# Swap by Swap: A Minibinder Against a Polyketide Cyclase-Family Protein

The target is a protein from Actinomycetes annotated as polyketide cyclase / dehydrase and lipid transport; the sequence used here may be one domain of it.

Target sequence: MTALDLADDTFVVAPPKVLAKRLGEQAFWRKCWPQVSLDSYQDRGLEGRRWYVNGEVTGSAELWLEPYGDGTVVHLFLRADPAPDKAKPRTVDKLRKRYTIALKDAVVGLKLELEAGRPPGVGRKG

Starting minibinder, 63 residues: MKIYYKYINGYYYFFYDYEDDDGIKLSIDAVYNVKTGVLEIDIRIKDKNGRIKIYRIRIQLPR

Here is the predicted structure of the unmutated complex.
Amino acid sequence: MTALDLADDTFVVAPPKVLAKRLGEQAFWRKCWPQVSLDSYQDRGLEGRRWYVNGEVTGSAELWLEPYGDGTVVHLFLRADPAPDKAKPRTVDKLRKRYTIALKDAVVGLKLELEAGRPPGVGRKG
Amino acid sequence: MKIYYKYINGYYYFFYDYEDDDGIKLSIDAVYNVKTGVLEIDIRIKDKNGRIKIYRIRIQLPR
Repeated sequence: MTALDLADDTFVVAPPKVLAKRLGEQAFWRKCWPQVSLDSYQDRGLEGRRWYVNGEVTGSAELWLEPYGDGTVVHLFLRADPAPDKAKPRTVDKLRKRYTIALKDAVVGLKLELEAGRPPGVGRKG
Repeated sequence: MKIYYKYINGYYYFFYDYEDDDGIKLSIDAVYNVKTGVLEIDIRIKDKNGRIKIYRIRIQLPR
């Protein structure tokens, strides 16, 4: 079990194709978690993607896209450890909180961007 | 994360996550657009077998 074991799910009214493209972009992850790099090692297309994570913490990240109606439940996971000299409980707690909040911030930002300007009662067409 | 809220560029966003004693999970995403007055609420219910139902509510509030 890794020190950081995070999961986030957010419902976005957008098709999986749009989300797979946006969440596959390095620019998204540089803004979300600037202290690590994500290196894709498995592209699952519309189902998601897996990365190795290196930097302030080391491990893996995963995207799983679950279609539902005219939207998608976006599942994101991070399983990683800091360097041993940064593994003190209070330091780990601060890292976990920062990575969790940063991930939610980034996904909510994307949700609001993709859902902007929809009239009430109009579903996503595409 | 059980509760998250934030104001971003004219939107109030609220997230609430709850699990009852039977393992039923409830997730709520609410977005209020201050410019239009539209409130959108997405309620996700996940049963203990992993099945999800999503209920969507859109309300035009007075401005």

Every structure and every binding outcome below is computed from models, not measured at the bench, so read each one as a prediction.

## 1. R44I

The first candidate changes one residue of the starting design, which serves as the first reference: R44, on the binder's fourth strand, becomes isoleucine. With R44I in place, binding to the target is predicted to be stronger than for the reference.

R44 packs on the target's F11, and its side chain hydrogen-bonds to the backbone of the target's D9. I44 gives up both contacts and packs on T10 instead. The binder also shifts in the model: its Y13 gains a hydrogen bond to the target's D105, while Y4 trades K104 for I101. A nonpolar side chain may simply suit this spot better than a charged one, though the shift makes it hard to credit the local contact alone. R44I is carried forward.

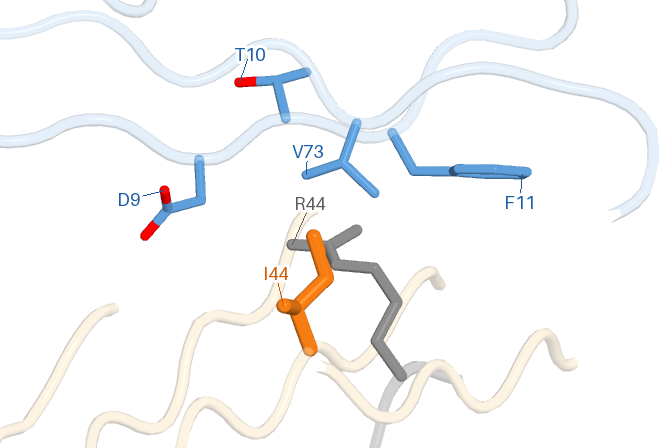
Close-up of R44I with target residues D9, T10, F11 and V73; the old side chain is gray, the new one orange and the target's residues blue. In every panel, a dashed line is a polar contact in that particular model; some don't hold up in repeat predictions, and the text doesn't count them.

## 2. Y4E, Y13W and K25F

Three swaps arrive together: Y4E on strand 1, Y13W on strand 2 and K25F on strand 3. When they are introduced, the complex with the target is predicted to be much weaker.

In the reference, Y4 packs on the target's I101 and D105 and hydrogen-bonds to D105. E4 keeps only I101. W13 still packs on D105 and V108, and adds K104, but the hydrogen bond Y13 made to D105 is gone. At position 25, a lysine that forms a salt bridge with the target's D9 gives way to a phenylalanine that hardly meets it. Two of the swaps work against the target's acidic residues: one puts a negative charge near D105, the other removes a positive charge from D9. Either could plausibly hurt, but the trial cannot say which swap matters most. The reference stays as it was.

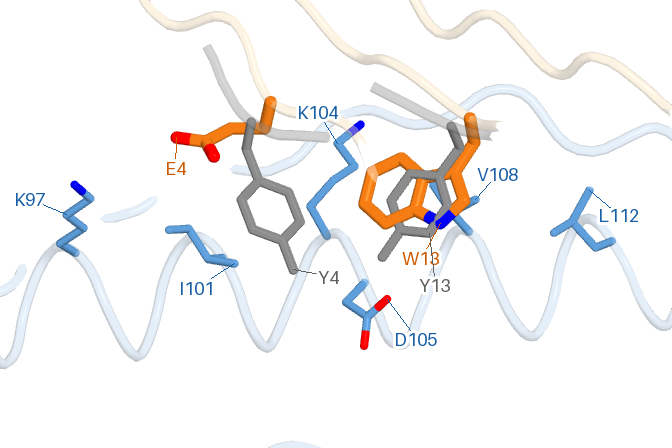
Close-up of Y4E and Y13W with target residues K97, I101, K104, D105, V108 and L112.

## 3. F15L

F15, on strand 2, becomes leucine. Owing to F15L, the complex is predicted to weaken by a large margin.

Both side chains pack on the target's K104, so the direct contact survives in name. What leucine lacks is the aromatic ring, which can sit favorably against a positively charged lysine; that may be part of the loss. The binder also shifts, and contacts disappear elsewhere: Y13 lets go of D105, and D42 no longer packs on F11. The swap is dropped.

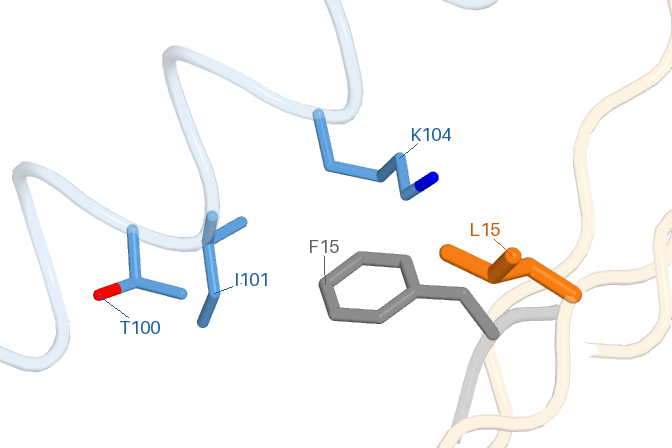
Close-up of F15L with target residues T100, I101 and K104.

## 4. I44V

This candidate returns to position 44 and trims the isoleucine to valine. With I44V in place, binding to the target is predicted to be weaker than for the reference.

I44 packs on the target's T10. V44, one carbon shorter, loses that contact and only grazes D9 and F11. Y13 stops packing on D105, and D42 stops packing on F11. The likely reading is one of size: valine is just as greasy, but it fills less space. I44 remains in the reference.

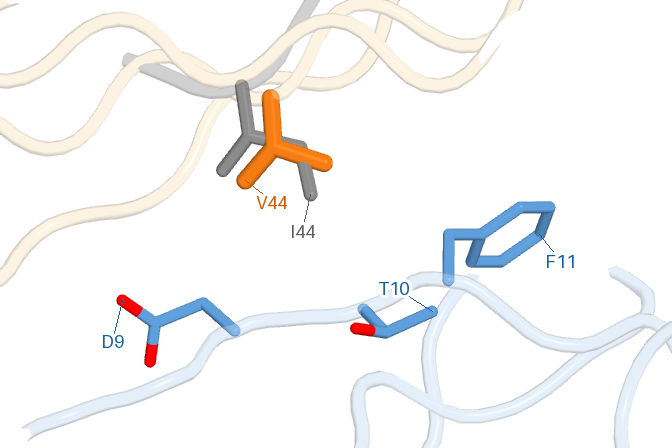
Close-up of I44V with target residues D9, T10 and F11.

## 5. I44N

Position 44 again, this time with a polar side chain: isoleucine becomes asparagine. When I44N is introduced, the complex with the target is predicted to be weaker.

N44 regains something the original arginine had, a side-chain hydrogen bond to the backbone of the target's D9, but it no longer packs on T10. Elsewhere, I52 picks up V73 and Y13 loses its packing on D105. One hydrogen bond does not seem to make up for the lost nonpolar packing, which fits the earlier result with arginine. The reference keeps I44.

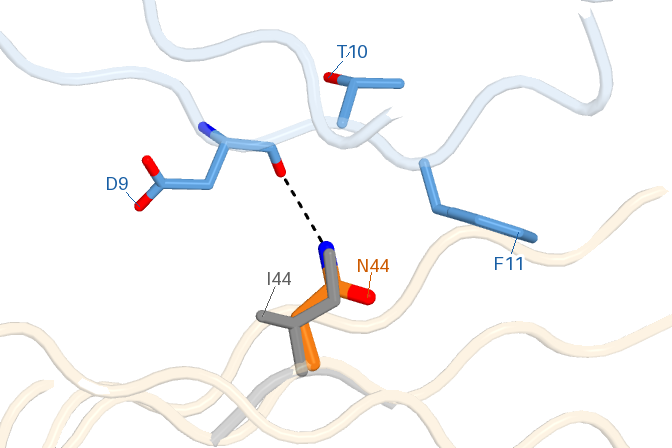
Close-up of I44N with target residues D9, T10 and F11.

## 6. I54V

I54, on strand 5, becomes valine. Owing to I54V, the complex is predicted to strengthen.

The residue's own contacts do not change. Before and after, it packs on the target's F11 and Y68, and its backbone hydrogen-bonds to Y68. The differences are in its neighbors: I44 now reaches D9 and F11 as well as T10, and I52 adds E66. A slightly smaller side chain here may let the surrounding residues settle closer, though that is only an inference. I54V joins R44I in the reference.

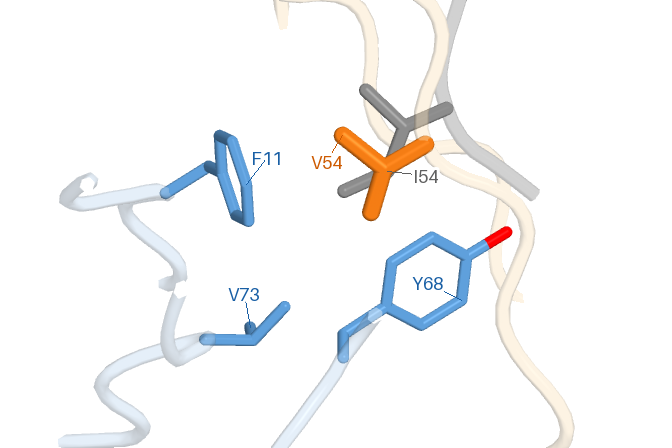
Close-up of I54V with target residues F11, Y68 and V73.

## 7. K46R

K46, on strand 4, becomes arginine, which keeps the positive charge. With K46R in place, binding to the target is predicted to be about the same as for the reference.

K46 forms a salt bridge with the target's D9. R46 gives that up and hydrogen-bonds to H75 instead. One polar contact replaces another, which may be why the balance barely moves. The lysine stays.

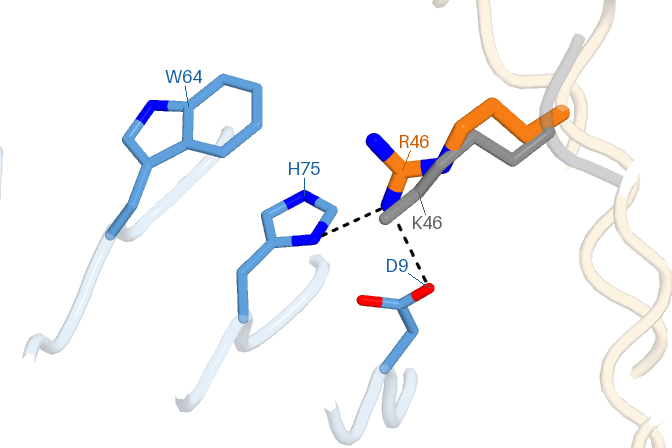
Close-up of K46R with target residues D9, W64 and H75.

## 8. Y11M

Y11, on strand 2, becomes methionine. When Y11M is introduced, the complex with the target is predicted to be weaker.

Both residues pack on the target's L112, so the list of contacts does not explain the drop. Methionine is nonpolar and fairly long, but it has no ring, and the broad face of the tyrosine may cover L112 better. The reference keeps its tyrosine.

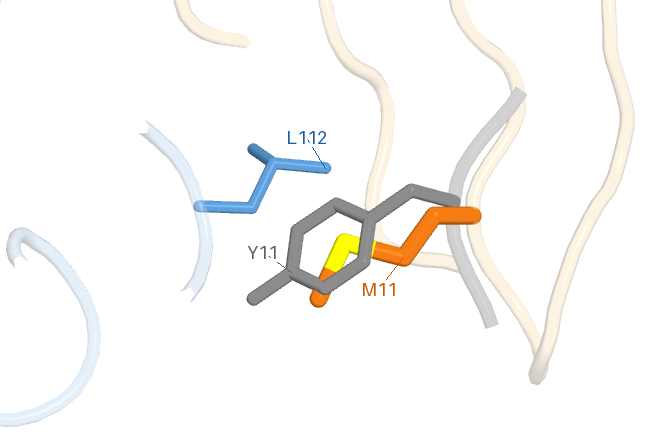
Close-up of Y11M with target residue L112.

## 9. K53E

K53, on strand 5, becomes glutamate, a full reversal of charge. Owing to K53E, the complex is predicted to change little, staying about as strong as before.

Neither side chain does more than brush the target's Y68. With so little contact, even a change of charge has little to act on. The swap is not carried forward.

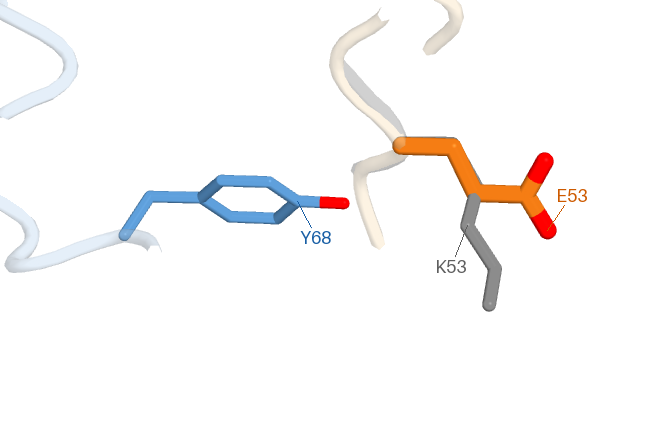
Close-up of K53E with target residue Y68.

## 10. K53L, V54I and Q60S

Three strand 5 swaps come together: K53L, Q60S and V54I, the last of which restores the starting residue at position 54. With all three in place, binding to the target is predicted to be far weaker than for the reference.

The contacts say little about why. L53 still only brushes Y68, position 60 has no steady contact with the target either way, and I54 keeps the same packing on F11 and Y68 along with its backbone hydrogen bond. The one recorded loss is I52's packing on E66, which appeared when valine first came in at 54. That makes V54I a reasonable suspect, but the bundle does not isolate it. The reference is unchanged.

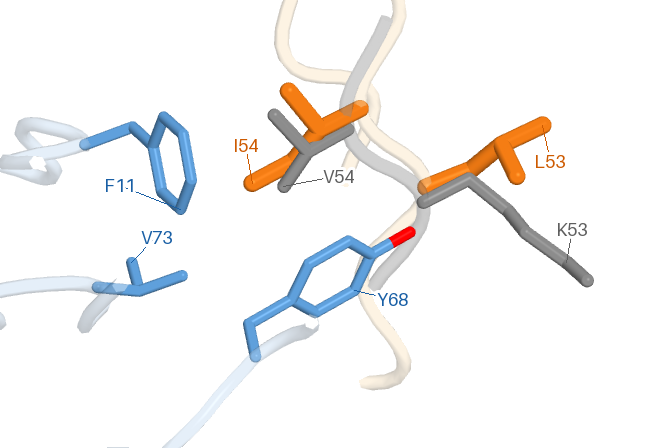
Close-up of K53L and V54I with target residues F11, Y68 and V73.

## 11. F15Y, S27R and D42E

This candidate combines F15Y on strand 2, S27R on strand 3 and D42E on strand 4. When they are introduced, the complex with the target is predicted to be weaker.

Locally, much looks preserved or even improved. Y15 still packs on K104. E42 keeps D42's packing on F11, its salt bridge with K111 and its uncomfortable closeness to the target's E115. R27 gains a salt bridge with D9 and a side-chain hydrogen bond to the backbone of A7, where S27 had hardly touched the target. Against that, I44 loses its packing on F11. The new contacts evidently don't pay their way in the prediction, and nothing here shows which swap is to blame. None is kept.

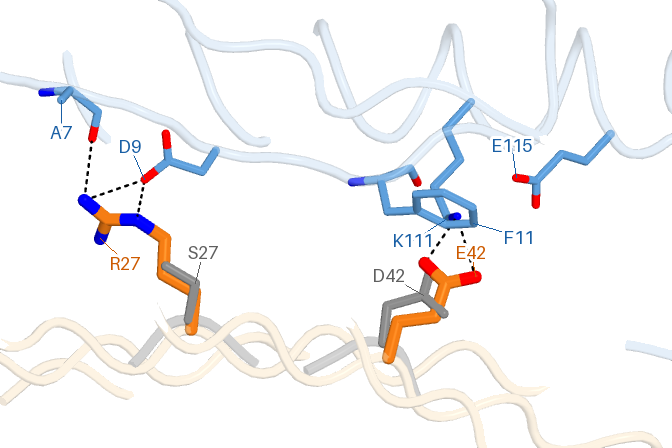
Close-up of S27R and D42E with target residues A7, D9, F11, K111 and E115.

## 12. I52V

I52, on strand 5, becomes valine. Owing to I52V, the complex is predicted to stay about as strong as before.

I52 packs on the target's E66, Y68 and V73; the shorter V52 holds on to Y68 alone. The side chain is still nonpolar, and that may be enough to keep the balance level. I52 stays.

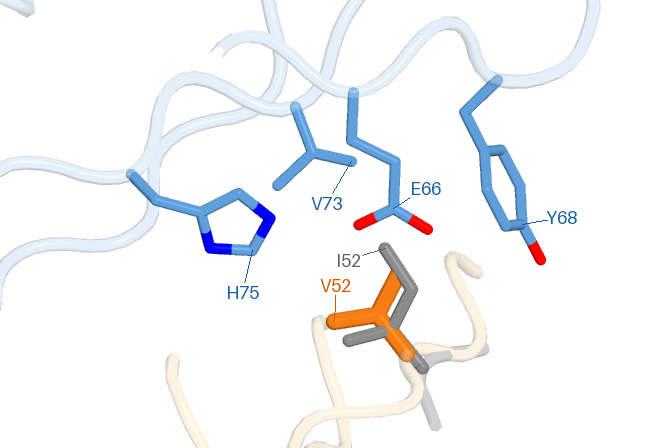
Close-up of I52V with target residues E66, Y68, V73 and H75.

## 13. D29F, I44R and R63I

Here D29F on strand 3 and R63I in the C-terminal loop accompany I44R, which puts back the starting residue at position 44. With these swaps in place, binding to the target is predicted to be far weaker than for the reference.

The model no longer settles on a reliable placement for the binder, so there are no new contacts to read. What is at stake is clear from the reference: D29 forms a salt bridge with the target's K104, and I44 packs on D9, T10 and F11. R63 has no steady contact. Losing a negative charge opposite a lysine probably doesn't help, but the three effects cannot be separated. The reference stands.

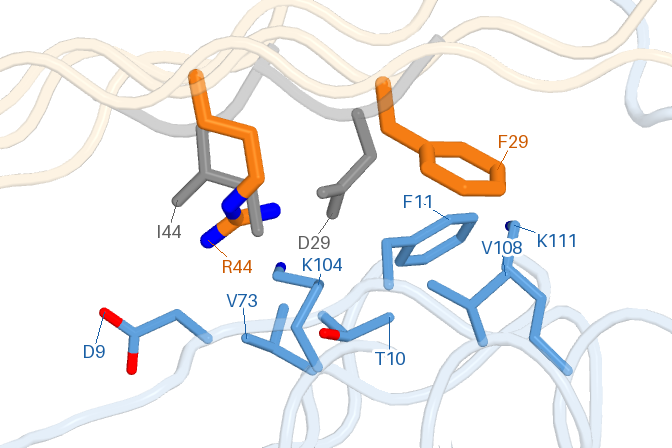
Close-up of D29F and I44R with target residues D9, T10, F11, V73, K104, V108 and K111.

## 14. Y4D, K35Y and R58S

Three scattered swaps: Y4D on strand 1, K35Y in a loop and R58S on strand 5. When they are introduced, the complex with the target is predicted to be no different, or nearly so.

Y4 packs on the target's I101 in the reference, and D4 makes no steady contact. Positions 35 and 58 lack one both before and after. The model seems to tolerate losing the tyrosine's contact here, unless another swap in the set offsets it. Nothing is carried forward.

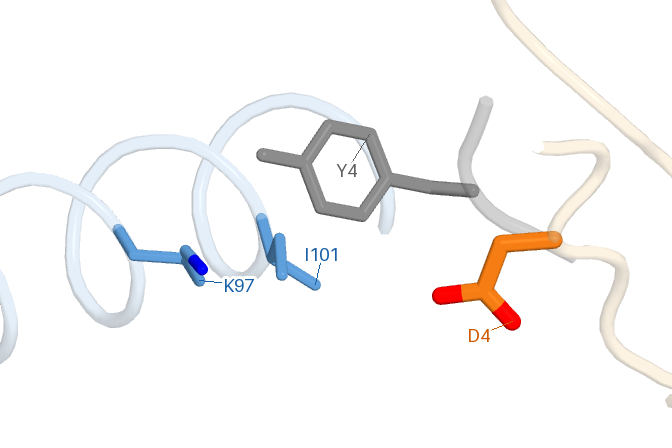
Close-up of Y4D with target residues K97 and I101.

## 15. F15L

The phenylalanine-to-leucine swap at position 15 is tried again, now on a reference that also carries I54V. Owing to F15L, the complex is predicted to weaken.

L15 packs on K104, as F15 does, and even adds V108. Y13, however, loses its packing on D105. An extra nonpolar contact does not make up for the missing ring, in line with the earlier attempt, although the predicted loss is smaller this time. F15 stays.

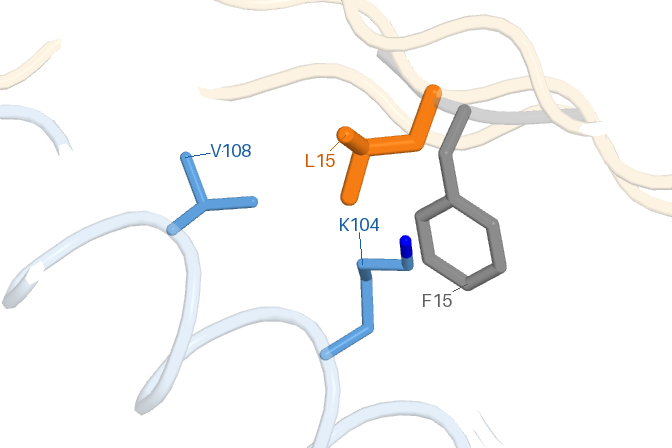
Close-up of F15L with target residues K104 and V108.

## 16. Y16F, D17E and V31F

Y16F and D17E, neighbors on strand 2, come with V31F on strand 3. With all three in place, binding to the target is predicted to be stronger than for the reference.

The clearest change is at position 31. V31 packs on the target's L112 alone, while F31 spreads over V108, K111 and L112. F16 has no steady contact, like the tyrosine before it, and E17 only grazes A7. K2 gains T100, but Y13 loses its contacts with D105, and I44 loses F11. The larger aromatic side chain at 31 is the likeliest source of the gain, though no trial tests it alone. All three swaps enter the reference.

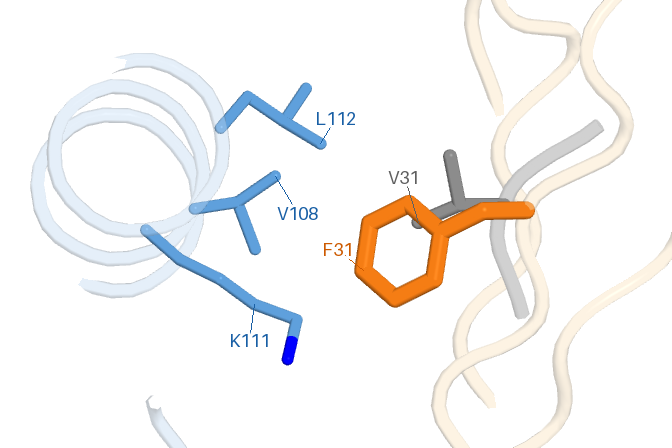
Close-up of V31F with target residues V108, K111 and L112.

## 17. K25H, I44W and I52N

The last candidate combines K25H on strand 3, I44W on strand 4 and I52N on strand 5. When they are introduced, the complex with the target is predicted to be much weaker.

Again the model finds no dependable placement, so only the old contacts can be described. K25 forms a salt bridge with D9, I44 packs on D9 and T10, and I52 packs on E66, Y68, V73 and H75. A bulky ring at 44 and a polar side chain at 52 both depart from what those spots held, but the blame can't be divided. The swaps are dropped.

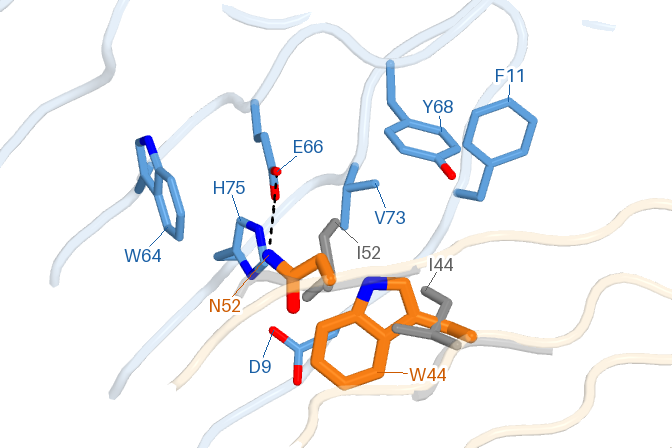
Close-up of I44W and I52N with target residues D9, F11, W64, E66, Y68, V73 and H75.

## The final design

The best design overall is the candidate from trial 16, carrying R44I, I54V, Y16F, D17E and V31F. Its predicted binding is far stronger than that of the starting design.

Final sequence: MKIYYKYINGYYYFFFEYEDDDGIKLSIDAFYNVKTGVLEIDIIIKDKNGRIKVYRIRIQLPR

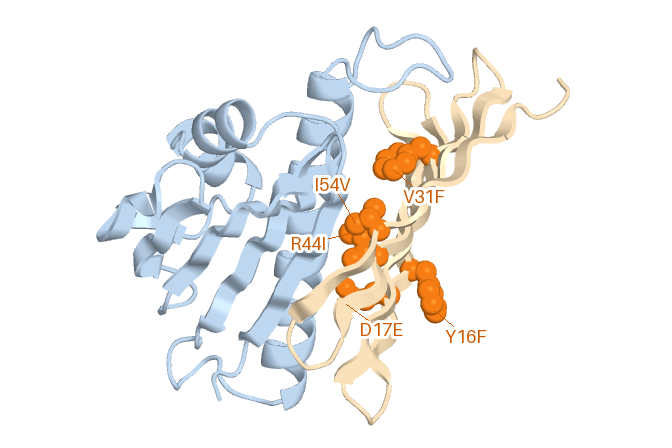
The whole final complex, with the target in pale blue, the binder in pale orange and the side chains that differ from the start shown as orange spheres.

## What this target wants from a binder

The predictions favor a binder that sets nonpolar and aromatic side chains against the target's greasy patches and places charges opposite its charged residues.

Along the target's helix, around K104, V108 and L112, aromatic residues do well. F15 is the best supported, since leucine is predicted to be worse in both tests. Y11 also beats methionine over L112. A phenylalanine at 31 looks helpful, but it was only tried in company.

Against the target's strands, position 44 favors isoleucine: valine and asparagine are each predicted to be weaker on their own, and arginine lost to it directly. Tryptophan there appeared only in a failed bundle. Position 54 favors valine over isoleucine. Position 52 accepts isoleucine or valine, while asparagine remains doubtful because it was never tried alone.

The charges follow a simple pattern. In the final model, K25 and K46 pair with the target's D9, K6 with D105, R56 with D70, D29 with K104 and D42 with K111. Most of these pairs were never tested by a single swap; K46 was, and arginine does about as well. It seems prudent to avoid removing or reversing these charges, and to remember that E40 sits near the target's E115, a like-charge pairing that no trial addresses.

Finally, a new contact is not a gain in itself. Several candidates pick one up and are still predicted to bind less well, so a swap is best judged by what it does to the whole interface.